The target is a bacterial protein with a cro/C1-type helix-turn-helix domain, and the binder is a nanobody.

Target: MHISYKPLWHTLLERDMRKEDLRLAAGMTTNMIANMSKEGKHISMDTLARICETLNCEITDVIELVPDEPTSAGGKEHERTETKNKGKRN

Starting nanobody: QVQLQESGGGLVEAGGSLRLSCLGSGLGAHLLLAGWFRQAPGKEREFVASIWSDDGSTNYADSVKGRFTISRDNAKNTVYLQMSSLKPEDTAVYYCAGFDRNGDLVWGQGTQVTVSS

A model of the two together, with the target as the first chain:
């Protein structure tokens, strides 16, 4: 299992937000944003909380757990179809 | 650097179909996450559909599920929106948007879709 930031990028797209808009609003450095795209790098739990507060969203709107390589992609992608951030959590 | 150009809009009768195209151009024209949005007169812009370039996973707004299909052709740097069973409430300017490889959001200029009853 590893962490993916794909939910965050989809959340930003749905809200018409650039990566830079999030960075400034959440008080993040450019390195912190870049780390979400780098294998083996992750944001701190404190930064995750700030992102959720800034976007008024849930942890599942920012990160997800993804099985390591041999798993069928269909099952996990189906889970993300709604992104769940559009429903009752707002 | 990436530029997006929509095409394929027009006037169509209710129940009809249209296919929108979004051509990406410029250095690094391949979007990592691409999507379609629409804005009807007097309303806020809303999400329609999105597709990831790496695994092809898709997301749809509830209002279009089962009627619209997003797809992509990576060789042509093009994202498509196949619209079927069109309704007058689908009338809007449709925008292509996405994140380029730098994580910056890029928008197209929009294409008008008008669905008559």
């Amino acid at each position: 299992m590893h962490i993916s930031y794909k939910p965050l990028w989809h959340t930003l797209l749905e809200r018409d937000m650039r990566k830079e808009d999030l960075r400034l609003a959440a008080g993040m450095t450019t390195n912190m944003i870049a780390n979400m795209s780098k294998e083996g790098k992750h944001i701190s739990m404190d930064t995750l909380a700030r992102i959720c507060e800034t976007l008024n969203c849930e942890i599942t709107d920012v990160i997800e757990l993804v099985p390591d390589e041999p798993t069928s992609a269909g099952g996990k992608e189906h889970e993300r179809t709604e992104t769940k951030n559009k429903g009752k959590r707002n | 650097q990436v530029q997006l150009q929509e095409s394929g809009g027009g006037l169509v009768e209710a129940g009809g179909s249209l296919r929108l195209s979004c051509l990406g151009s410029g250095l690094g024209a391949h979007l990592l996450l691409a999507g379609w949005f629409r804005q009807a007169p007097g309303k806020e812009r809303e999400f329609v559909a999105s597709i990831w370039s790496d695994d092809g996973s898709t997301n749809y707004a509830d209002s279009v599920k089962g009627r619209f299909t997003i797809s992509r052709d990576n060789a042509k740097n093009t994202v498509y929106l196949q619209m079927s069973s069109l309704k007058p409430e689908d009338t809007a300017v449709y925008y292509c948007a996405g994140f380029d490889r730098n994580g910056d959001l890029v928008w197209g200029q929009g294409t008008q879709v008008t669905v008559s009853s």

The site is mainly helical, spanning the target's Lys6 to Lys19, with a loop at Asp16 to Arg18 and Ser37 and Glu64 nearby. Nanobody numbering is sequential, and all substitutions are in the nanobody. Every structure and change in binding here is computed, and none is confirmed by measurement.

In the binder's CDR2, Asp54 forms a salt bridge with the target's Lys6, while Ser57 has no steady contact. Should D54F/S57T be a priority to make? No, predicted binding falls sharply. The mutant has no reliable pose. Losing the charge pair may be responsible, but the substitutions are not separated.

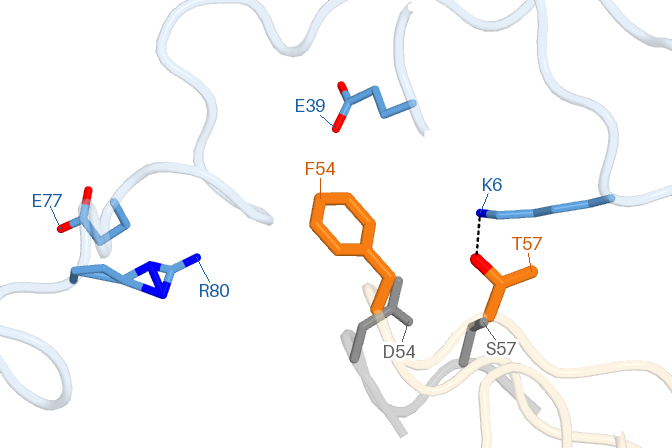
D54F/S57T near target Lys6, with old side chains gray, new ones orange and target residues blue. Each close-up shows one of several predicted models, with close polar atoms joined by dashes; the text goes by what most predictions agree on, which may be fewer bonds.

The binder's Ser50, also in CDR2, hydrogen-bonds to the target's His10. How should S50Y/S57N rank against the starting design? Below it in predicted binding. No dependable pose emerges. Tyrosine may crowd His10, though Asn57 could also contribute.

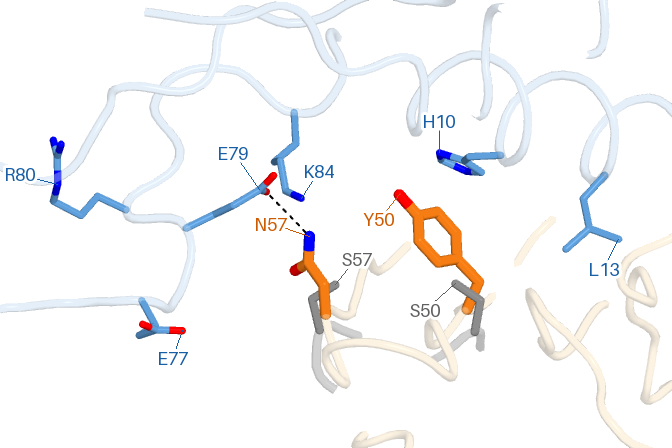
S50Y/S57N near target His10 and Leu13.

Gly35, in the binder's CDR1, grazes the target's Leu13. Before G35L is ordered, does it hurt binding? Yes, predicted binding suffers badly. The complex cannot be modelled with confidence, perhaps because leucine fills space that Leu13 needs.

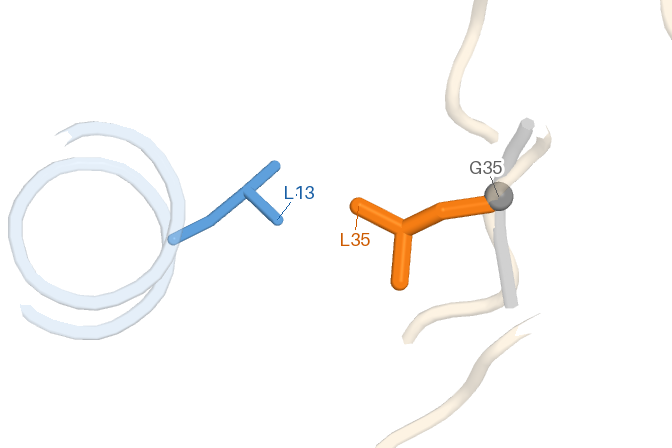
G35L beside target Leu13.

The binder's Asn59, in CDR2, rests against the target's His10 and hydrogen-bonds to it. What happens to binding with N59Q? It is predicted to stay put. Glutamine keeps the contact without the hydrogen bond, suggesting that this bond matters little here. The starting design is retained.

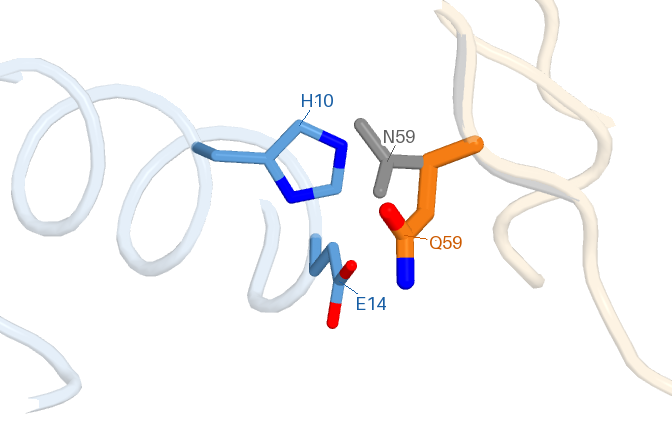
N59Q near target His10 and Glu14, with the old binder laid onto the new pose.

The binder's Asp55, in CDR2, also pairs with the target's Lys6. How does D55Y/N59D, which alters the His10 contact too, affect recognition? Modelled recognition suffers. The pose is uncertain. Either removing an acid from Lys6 or adding one near the target's Glu14 could be the cause.

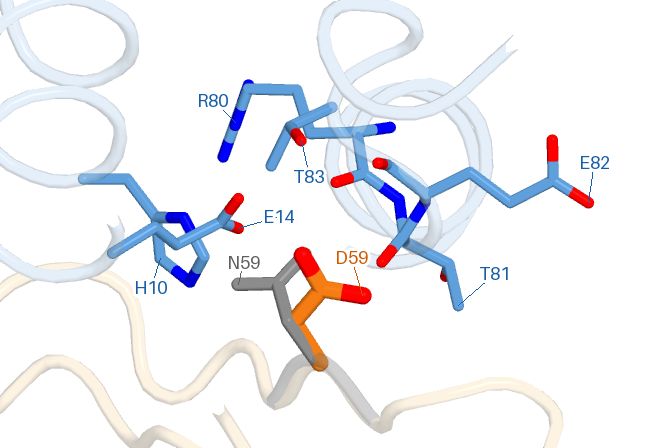
N59D near target His10 and Glu14, with the mutant laid onto the earlier pose.

G35Y puts an aromatic ring where the binder's glycine skims the target's Leu13. Does this mutant hold on more tightly? Seemingly not; its predicted grip loosens greatly. Again no trustworthy pose appears. Together with leucine, this suggests that position 35 has no room for bulk.

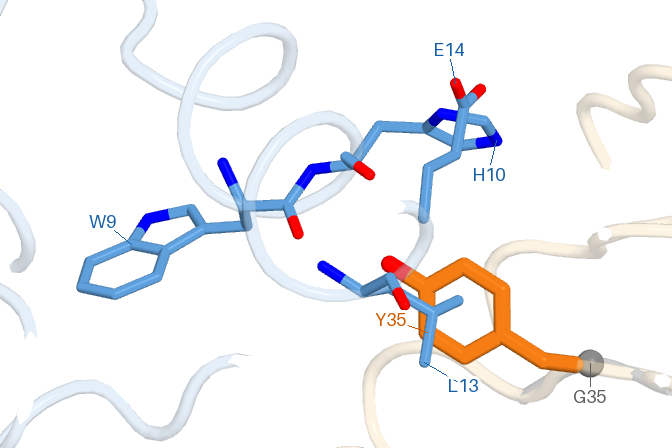
G35Y near target Trp9, His10, Leu13 and Glu14, with the mutant laid onto the earlier pose.

S50E replaces the binder serine that hydrogen-bonds to the target's His10. Does it deserve priority? Yes, predicted binding rises, making this the best design so far. Glutamate keeps the bond and also lies against His10, which may explain the gain. However, the pose shifts, and the binder's Arg45 loses its salt bridge to target Asp16 while Asn59 slips off His10.

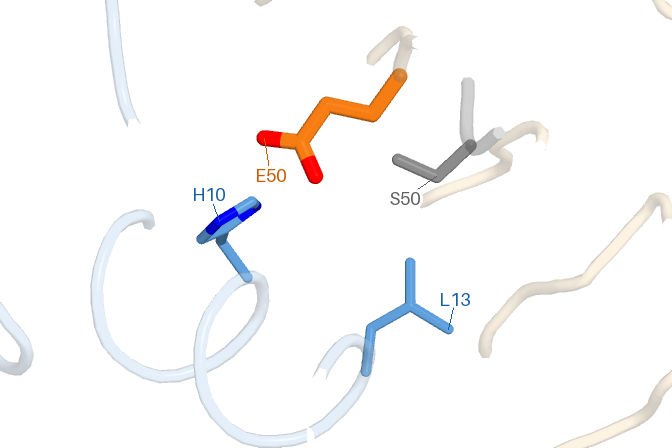
S50E beside target His10 and Leu13.

In this design, the binder's Ser57 hydrogen-bonds to the target's Lys6, and Gly103 in CDR3 bonds backbone to backbone with target Lys19. Where should S57R/G103Y rank against the best design so far? Above it in predicted binding, so both substitutions are kept. In a shifted pose, Arg57 forms a salt bridge with the target's Glu64 and Tyr103 settles against its Trp9 and Ser37. The binder's Asp104 also pairs with Lys19. The broader reach plausibly helps, though neither substitution can be credited alone.

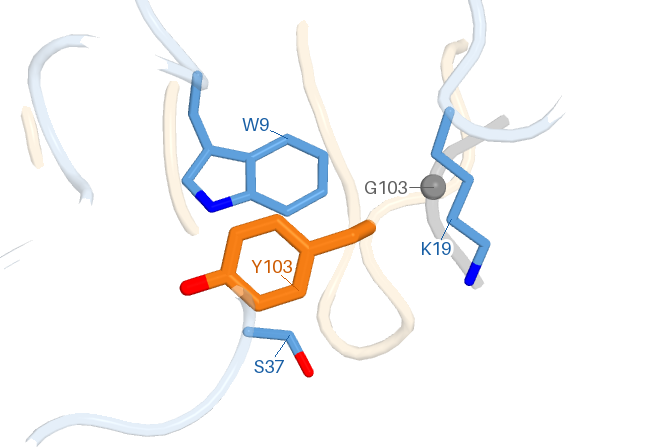
G103Y among target Trp9, Lys19 and Ser37.

The binder's Asn59 now has no steady contact, while Asp104 in CDR3 pairs with the target's Lys19. Would N59Q/D104E harm binding? No, it is predicted to help, and both are carried forward. Glu104 keeps the salt bridge, Gln59 brushes His10, and Arg57 meets Lys6. Glutamate's longer reach may help, but N59Q was neutral only in a different background, so the credit remains unassigned.

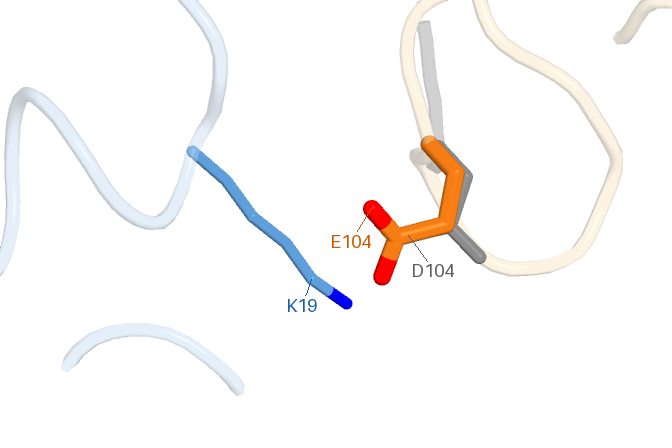
D104E beside target Lys19.

The binder's Leu32, in CDR1, has no lasting contact, and Glu104 pairs with the target's Lys19. What does L32I/E104N do to binding? The prediction is essentially unchanged, and neither is adopted. Ile32 stays clear of the target, Asn104 only brushes Lys19, and Arg57 leaves Lys6. The salt bridge at 104 therefore looks dispensable.

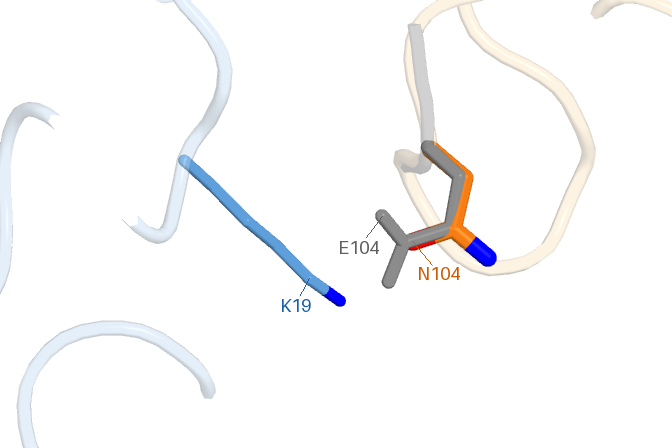
E104N beside target Lys19.

The binder's Glu50 lies against the target's His10 and hydrogen-bonds to it. What is the effect on recognition of reverting it with E50S? Modelled recognition improves, giving a new best design so far. Serine keeps both interactions, and the binder's Leu33 and Gln59 close in on His10. A smaller residue may now make room for them. Since glutamate won earlier, the preference seems to depend on the surrounding substitutions.

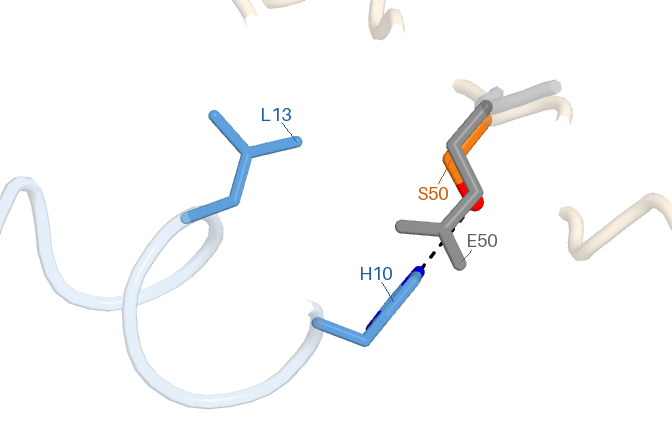
E50S beside target His10 and Leu13.

The binder's Ala34, in CDR1, lightly touches the target's Leu13, and Asp55 pairs with Lys6. Does A34P/D55F grip more tightly? Seemingly not; the predicted hold is far weaker. Neither new residue keeps a steady contact, and the pose shifts, costing contacts with target Glu14 and Asp16. Proline may distort the backbone, and phenylalanine cannot replace the charge pair.

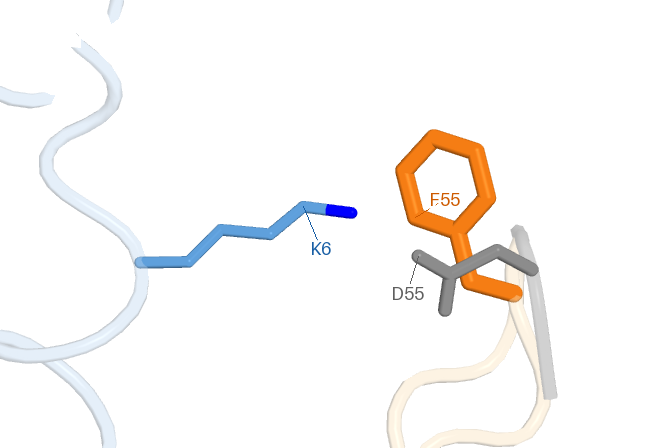
D55F near target Lys6.

The binder's Leu33, in CDR1, nestles against the target's Trp9, His10 and Leu13, while Tyr103 meets Trp9 and Ser37. Should L33D/Y103N be prioritized? No, predicted binding drops steeply. In a shifted pose, Asp33 pairs with Lys6 and bonds to His10 but abandons Trp9 and Leu13. Asn103 bonds to Trp9, Ser37 and Lys19. These polar contacts apparently cannot make up for the lost nonpolar packing.

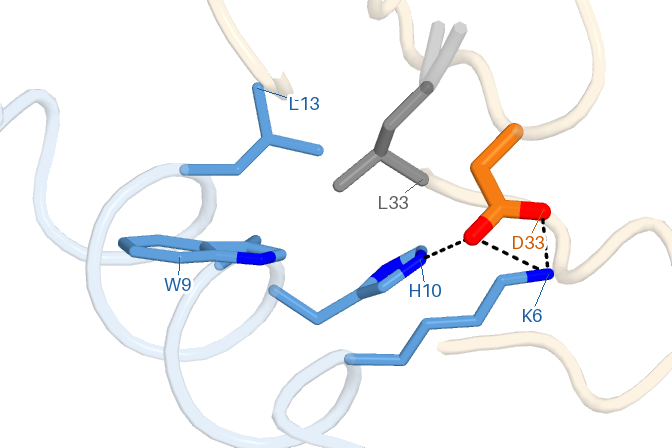
L33D among target Lys6, Trp9, His10 and Leu13.

Phe99, in the binder's CDR3, sits against the target's Trp9, Leu12 and Leu13. How should F99Y rank against the best design so far? Below it in predicted binding. Tyrosine keeps those contacts and hydrogen-bonds to the target backbone at Leu12, Leu13 and Met17, while the binder's Arg45 loses its packing against Asp16. Burying a hydroxyl may cost more than its bonds repay.

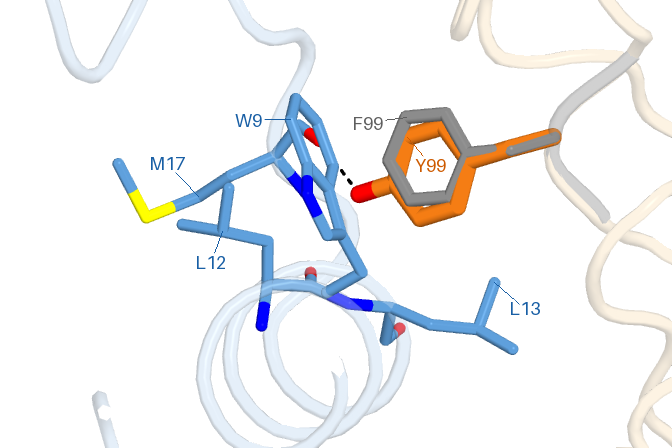
F99Y among target Trp9, Leu12, Leu13 and Met17, with the old binder laid onto the new pose.

In the binder's CDR3, Gly98 grazes the target's Leu13 and Leu105 lies along Asp16, Met17 and Arg18. Does G98I/L105I hurt binding? Yes, the prediction worsens. Ile98 still only skims Leu13, while Ile105 adds it to leucine's contacts. Elsewhere, binder Glu104 gains a salt bridge to Arg18, but Leu33 leaves Trp9 and Asn102 loses its backbone bond to Lys19. The contacts give no clear explanation, though branched side chains may strain the loop.

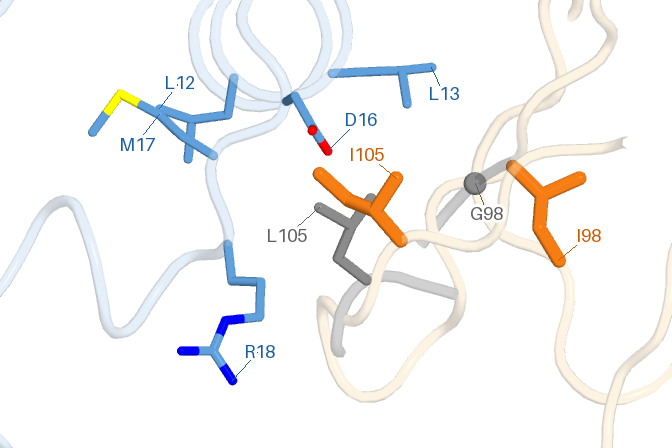
G98I/L105I near target Leu13, Asp16, Met17 and Arg18.

The binder's Leu33 and Phe99 both touch the target's Trp9 and Leu13. What happens with L33V/F99Y? Predicted binding goes down a long way. Both positions keep their partners, and Tyr99 bonds to the target backbone at Met17 and Lys19. However, binder Trp52 loses Trp9 and Phe47 loses His10. The drop exceeds that of F99Y alone, suggesting that the shorter valine adds to the damage.

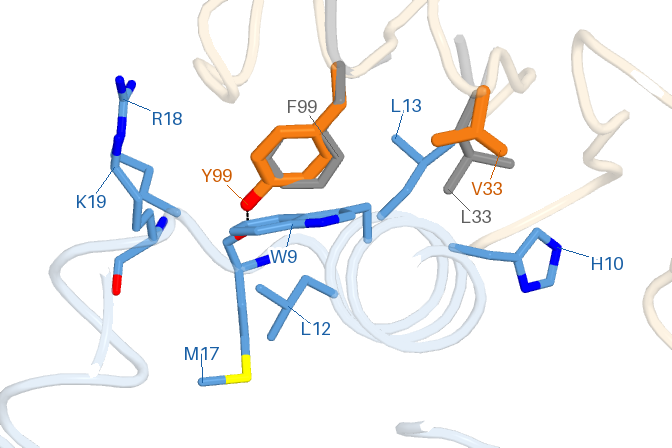
L33V/F99Y near target Trp9, His10, Leu12 and Leu13, with the old binder laid onto the new pose.

The best design overall carries S57R/N59Q/G103Y/D104E, with Ser50 restored. Its modelled interface is confident, and its predicted binding is far better than at the start.

Final nanobody: QVQLQESGGGLVEAGGSLRLSCLGSGLGAHLLLAGWFRQAPGKEREFVASIWSDDGRTQYADSVKGRFTISRDNAKNTVYLQMSSLKPEDTAVYYCAGFDRNYELVWGQGTQVTVSS

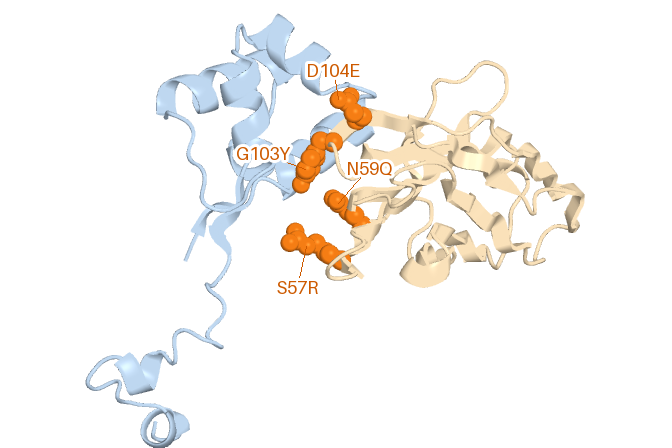
The final complex, with the target pale blue, the binder pale orange and side chains differing from the start as orange spheres.

The predictions favor nonpolar cover for the target's Trp9, Leu12 and Leu13, supplied by the binder's Leu33 and Phe99, with Trp52 and Tyr103 also against Trp9. The target's His10 suits a hydrogen-bonding partner at binder position 50, ultimately serine, with Gln59 alongside. The binder's Phe37 and Phe47 cover the helix around Glu14, and Arg45, Leu105 and Trp107 meet the loop at Asp16.

They also favor acids at binder positions 54 and 55 for the target's Lys6, and arginine at 57 for Glu64, although these were changed only in combinations. An acid at 104 facing Lys19 appears optional. They argue against bulk at 35, a hydroxyl on Phe99, a shorter or charged residue at 33, and trading nonpolar fit for extra hydrogen bonds.